The target was a DUF86 domain-containing protein from Phaeodactylibacter sp., possibly just one domain of it. The site was a mostly helical surface, with hydrophobic side chains bordered by lysines and polar loop residues. The binder was a 126-residue nanobody, numbered sequentially rather than by an antibody scheme. Every complex here was a model, and every binding outcome a prediction drawn from it.

Target sequence: MSARPDDRERFIHIIEAIDRIKRFTGEMDFEAFSKDEVVQFAIIKNFEIIGEAAYHLTDEVREANPQVEWKKIMAFRHILVHDYYKINLEIVWKARKNKIDELRKQIKEILAENQ

Starting nanobody: QVQLVESGGGSVQAGGSLRLSCAASGNVDDLQMMGWFRQAPGKEREGVAALLVFVGAAYYADSVKGRFTVSLDNAKNTVYLQMNSLKPEDTALYYCAAALRYDHDGRLRAGAYDYWGQGTQVTVSA

Predicted structure:
Amino acid sequence: MSARPDDRERFIHIIEAIDRIKRFTGEMDFEAFSKDEVVQFAIIKNFEIIGEAAYHLTDEVREANPQVEWKKIMAFRHILVHDYYKINLEIVWKARKNKIDELRKQIKEILAENQ
Amino acid sequence: QVQLVESGGGSVQAGGSLRLSCAASGNVDDLQMMGWFRQAPGKEREGVAALLVFVGAAYYADSVKGRFTVSLDNAKNTVYLQMNSLKPEDTALYYCAAALRYDHDGRLRAGAYDYWGQGTQVTVSA
């Protein structure tokens, strides 16, 4: 079953946001990241983009791809948006380290299946 | 609706180790935070460790930093508390807790948690 055009664009937005996070952090370690507010805000914004794109996917597409942690991805966006003054930089960094590579792989596989 | 079941409590001598487990069931996809608390006789319940479930970010009370480690097995929906270098003052009834919403300031506060296990006893003898 092919994804709708709107869903396809949202998958592309997720991929692009992940790639921006990786590019903007480059070879930084956490210490370097913690000292660079411009990079901090840039990658926080891209995590928000990922969560928003996931939120706007159709229910059909999310249900068809349960291997993706959709609820947690969208909840993470809410944490970043609603508690911004409380955001621990370690939380953002762990999302970059632990979650975005697998998510990118999952989204690429979904796009390949719908081509 | 979430159920939490702790296990792994017991008696050890000071310097020993124990690993506690907390198996979560029910609507576990809705959980954003999990935590470990303890209550010694005559004392108030205190937060020990917290975990932001999605990313695996852990936070610890000062009294246990470097000795305790929290971890998550996503496949089993089970949170662990590895307790090393145990001291007699670690003796307490240990509770697993879970929350629907992440509360950064409430990570070690019982009021931030929605679901509770029944507790498992840890006893550390001198």

Initially, the binder's CDR2 covered target I73, F76, I91 and A95. CDR1 met target K71, K72 and A75, while CDR3 reached target I79, K86, N88 and I91.

## Variant 1: L31I

Binder L31, in CDR1, only grazed target K72. One would expect the L31I variant to bind more tightly than the start, and it became the working design. Isoleucine made the same marginal contact, so the contacts did not explain the gain.

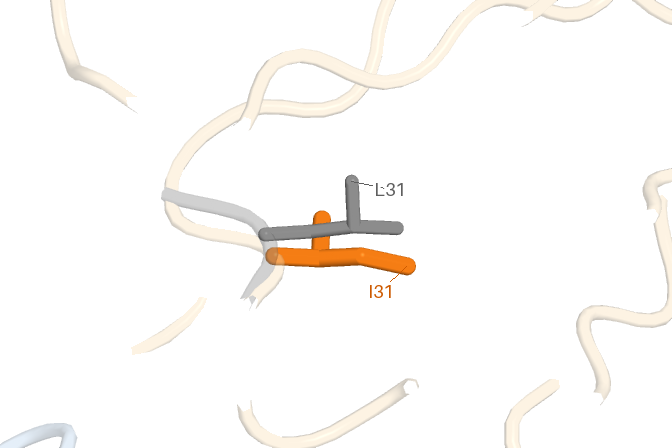
L31I, with no target residue near enough to draw; close-ups show old side chains in gray, new ones in orange and target residues in blue. Only one of the repeated predictions is pictured each time, with dashes for its possible hydrogen bonds; the text goes by what most predictions agree on, which may be fewer bonds.

## Variant 2: L52I and F54L

In CDR2, L52 rested against target I91, while F54 lay among target E69, K72, I73, F76 and K99, its backbone hydrogen-bonded to K99. The pair was a drop, with far weaker predicted binding. No reliable pose emerged. Leucine may have underfilled the ring's space, though L52I could also have contributed.

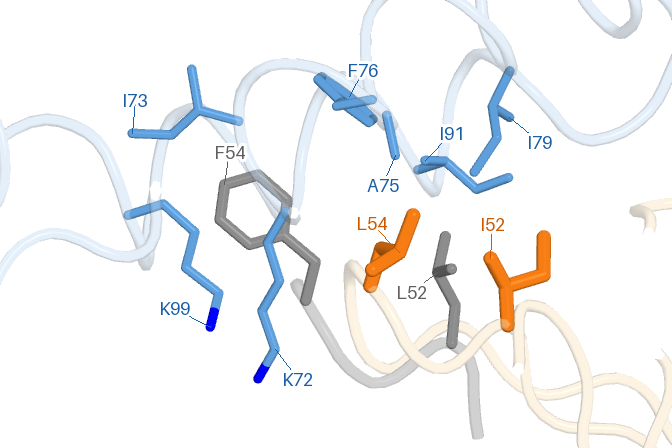
L52I and F54L near target I73, F76, I79 and I91.

## Variant 3: L52H

Here L52, the contact with target I91, was replaced alone. L52H greatly weakened predicted binding. Histidine touched target I79 and I91, and binder V55 gained I91, but binder V53 lost target K72. The polar ring may have fitted poorly with the loop as it then stood.

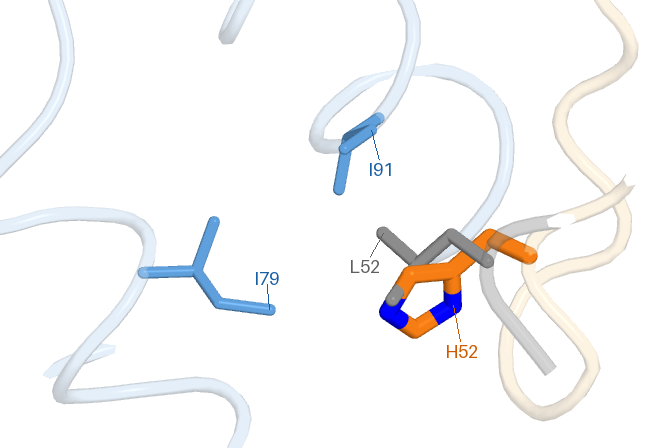
L52H beside target I79 and I91.

## Variant 4: V55Y

Binder V55 sat against target F76, K94 and A95, with a backbone hydrogen bond to N98. The V55Y variant would be expected to bind much more weakly than the working design. It could not be placed with confidence, plausibly because tyrosine was too bulky there.

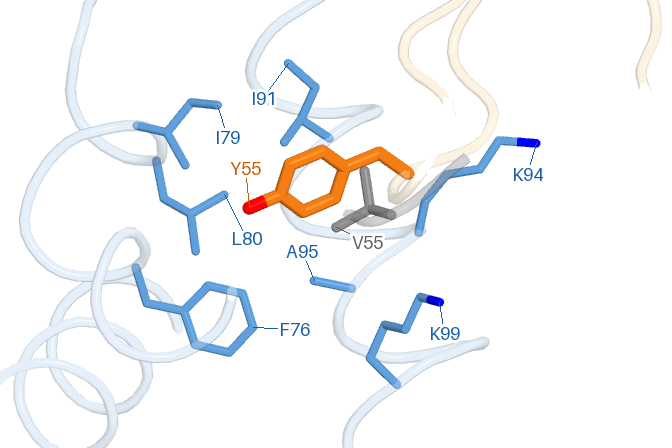
V55Y among target F76, I91, K94 and A95.

## Variant 5: V53Y and F54W

Binder V53 leaned on target K72, and F54 occupied the patch around target I73 and F76. This variant was dropped, as modelled binding was far worse. Both larger rings kept the old contacts and tryptophan added a hydrogen bond to target E69, but binder H104 lost target N88. The extra bulk may have shifted the nanobody.

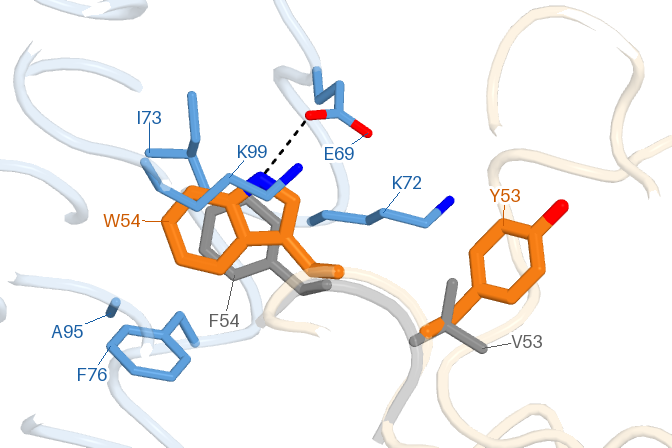
V53Y and F54W near target E69, K72, F76 and K99.

## Variant 6: F54T

This replacement removed only the F54 ring, which spanned target I73, F76 and their charged neighbors. F54T sharply weakened computed binding. No convincing pose remained, suggesting that small, polar threonine could not substitute for a broad hydrophobic face.

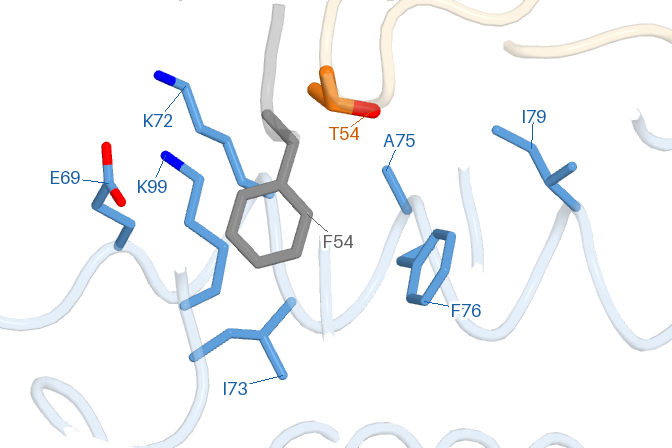
F54T near target K72, I73, F76 and K99.

## Variant 7: A57F and H104E

A57, in CDR2, touched target I91, and H104, in CDR3, touched target N88. One would expect this variant to bind more tightly, and both replacements entered the working design. F57 reached target E90, I91 and K94, while E104 hydrogen-bonded to target H82 and N88. Wider coverage or a carboxylate suited to those polar partners could have helped, but neither was tested alone.

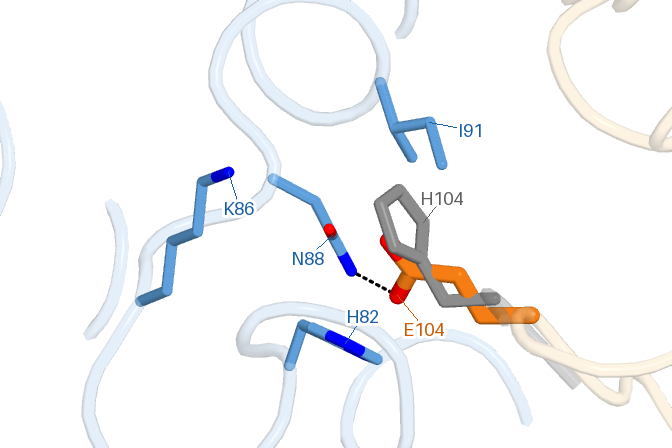
H104E with target H82, K86 and N88.

## Variant 8: L52S and E104I

Binder L52 now contacted target I79 and I91, and E104 held its hydrogen bonds to target H82 and N88. The variant was discarded for much poorer predicted binding. Its placement was uncertain. Serine offered less hydrophobic surface and isoleucine could not make side-chain hydrogen bonds, so either might have been responsible.

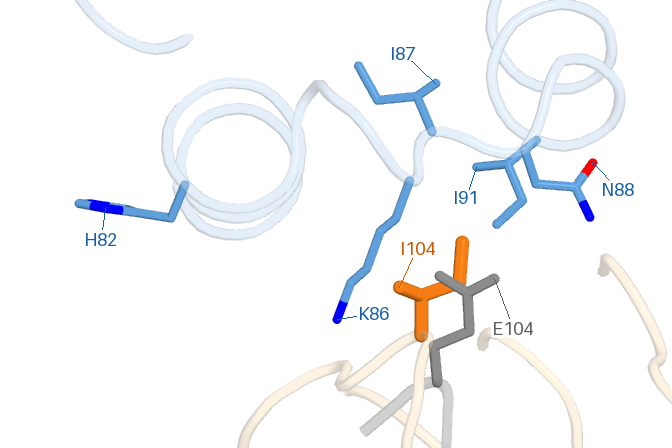
E104I near target H82, K86 and N88.

## Variant 9: V55S and Y102F

V55 lay against target F76, K94 and A95, and CDR3's Y102 against target I79 and I91. Together the replacements severely weakened predicted binding. The model gave no dependable pose, and the loss of valine's hydrophobic surface could not be separated from that of tyrosine's hydroxyl.

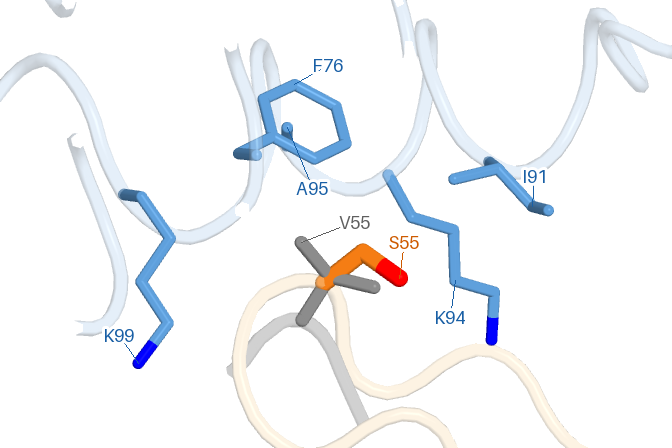
V55S beside target F76, I91, K94 and A95.

## Variant 10: V55Y and F57L

Binder V55 bordered target F76, K94 and A95, while F57 covered target E90, I91 and K94. Much weaker binding would be expected of this variant than of the working design. No trustworthy pose appeared. V55Y had already been costly alone, so this said little about leucine at 57.

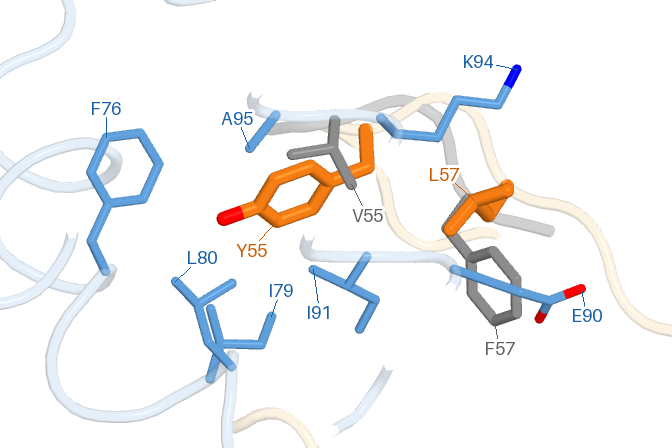
V55Y and F57L near target F76, E90, I91 and K94.

## Variant 11: V55S

This time serine alone replaced the valine facing target F76, K94 and A95. It was a drop, with far worse modelled binding. Again the pose was unresolved. With L52 nearby, the loop apparently needed valine's hydrophobic contact, and Y102F was not required to explain variant 9.

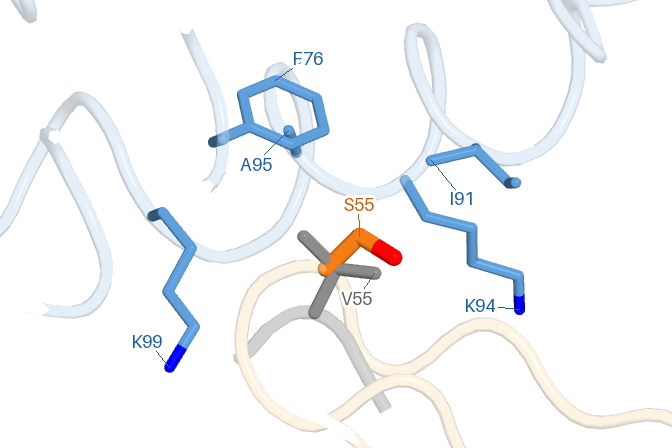
V55S facing target F76, K94 and A95.

## Variant 12: Q32N

Q32, in CDR1, lightly brushed target K71, K72 and A75. Q32N weakened predicted binding and was not kept. The shorter amide still skimmed K72 and A75 but no longer reached K71, hinting that length mattered even at this edge.

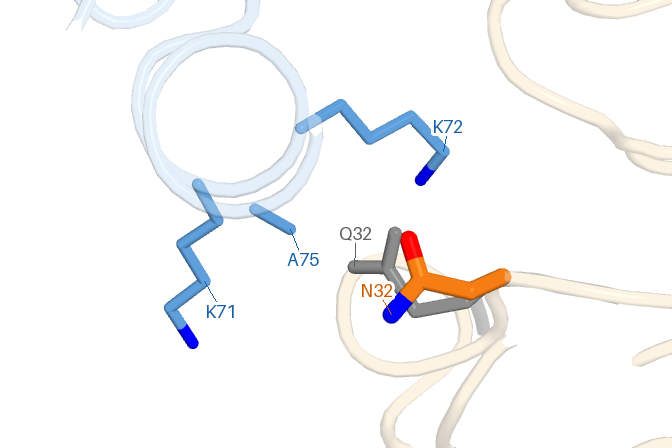
Q32N near target K71, K72 and A75.

## Variant 13: G56L and F57V

Binder G56 scarcely met target K94, and F57 lay across target E90, I91 and K94. One would expect this variant to bind about as tightly as the working design, which stayed unchanged. Leucine remained peripheral and valine kept the ring's partners, so an aromatic at 57 seemed dispensable, at least beside L56.

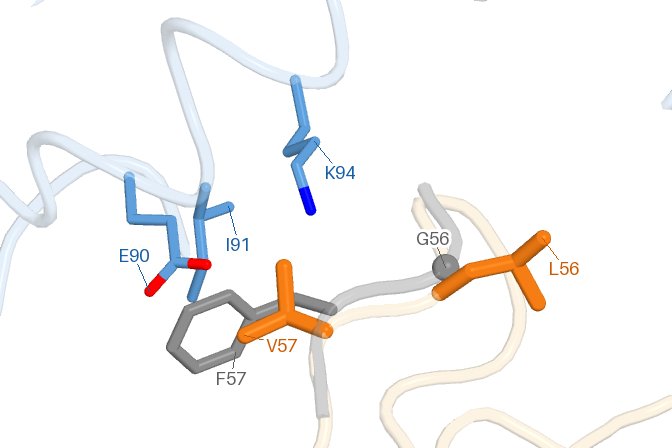
G56L and F57V near target E90, I91 and K94.

## Variant 14: D30K and F54W

CDR1's D30 formed a salt bridge with target K71, and F54 nestled against target I73 and F76. The pair was dropped, its computed binding far weaker. No credible pose formed. Lysine probably swapped attraction for repulsion, but tryptophan had also featured in an earlier large loss, leaving the cause unclear.

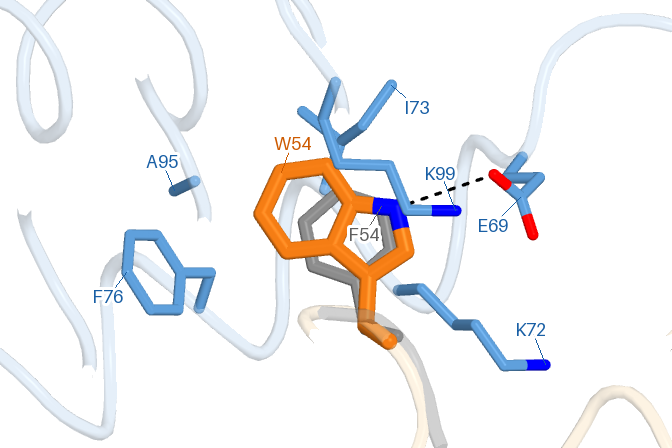
F54W among target E69, K72, I73, F76 and K99.

## Variant 15: V55L and E104H

V55 contacted target F76, K94 and A95, while E104 hydrogen-bonded to target H82 and N88. These replacements weakened predicted binding greatly, and no firm pose was found. Histidine had been tolerated at 104 originally, which cast suspicion on crowding by leucine without proving it.

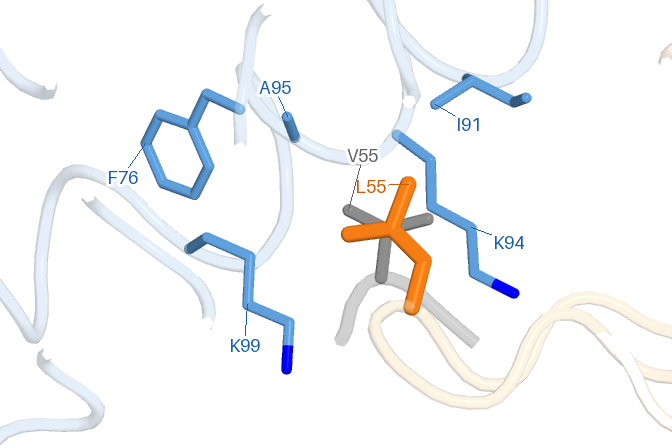
V55L beside target F76, K94 and A95.

## Variant 16: G56R

Binder G56 had only a glancing contact with target K94. The G56R variant would be expected to bind about as well as the working design, and it was not adopted. Arginine was equally marginal, suggesting that it pointed toward solvent.

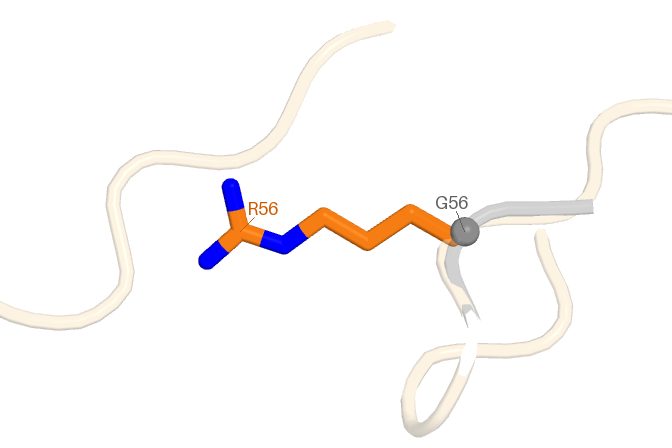
G56R, with no target residue close enough to draw.

## Variant 17: L52H and V55S

L52 rested on target I79 and I91, and V55 on target F76, K94 and A95. This variant was a keeper, with better predicted binding. H52 now met target F76 and I91, while S55 touched target I91, K94 and A95 and made a backbone hydrogen bond to N98. Binder F54 traded target E69 for A95, Q32 settled against target A75, and E104 shifted its packing from target H82 to N88.

Each replacement had been very costly alone, although L52H was tested before A57F and H104E arrived. Plausibly, the smaller serine made room for histidine, which took over valine's contact with target F76.

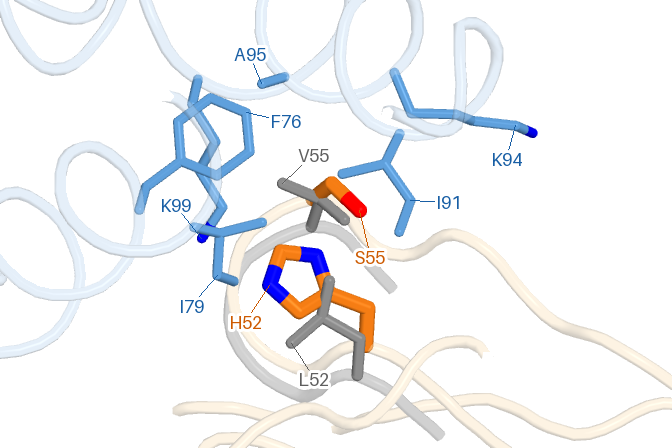
L52H and V55S near target F76, I79, I91, K94 and A95.

## What the predictions favored

The best design was variant 17, carrying L31I, L52H, V55S, A57F and H104E. It was predicted to bind far better than the start, with moderate confidence in the modelled interface.

Final nanobody: QVQLVESGGGSVQAGGSLRLSCAASGNVDDIQMMGWFRQAPGKEREGVAALHVFSGFAYYADSVKGRFTVSLDNAKNTVYLQMNSLKPEDTALYYCAAALRYDEDGRLRAGAYDYWGQGTQVTVSA

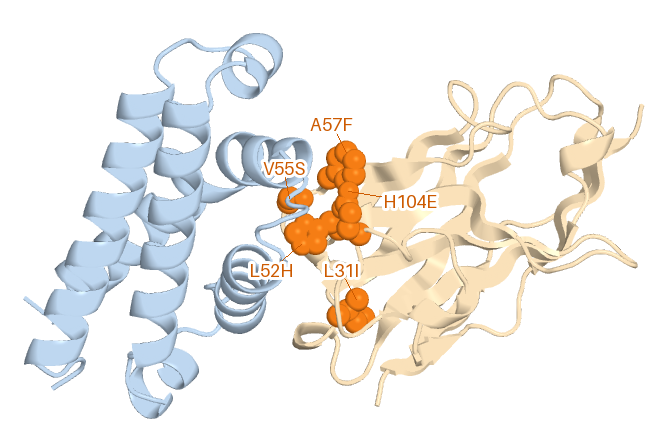
The final complex, with the target pale blue, the binder pale orange and side chains that differ from the start as orange spheres.

The predictions favored a CDR2 fitted closely to target I73, F76, I91 and A95. Phenylalanine was preferred at binder 54, where every variant with something smaller or larger fared much worse. Positions 52 and 55 worked as a pair, either leucine with valine or, better, histidine with serine. Position 57 accepted a hydrophobic side chain over target I91, and 56 tolerated bulk without benefit.

Around that core, the favored design kept Y102 against target I79 and I91, isoleucine at 31 and the longer glutamine at 32. Its acidic side chains met complementary partners: D30 with target K71, E104 with target N88 and D105 with target K86, though none was tested alone. The models argued mainly against resizing F54, enlarging residue 55, or changing only half of the 52 and 55 pair.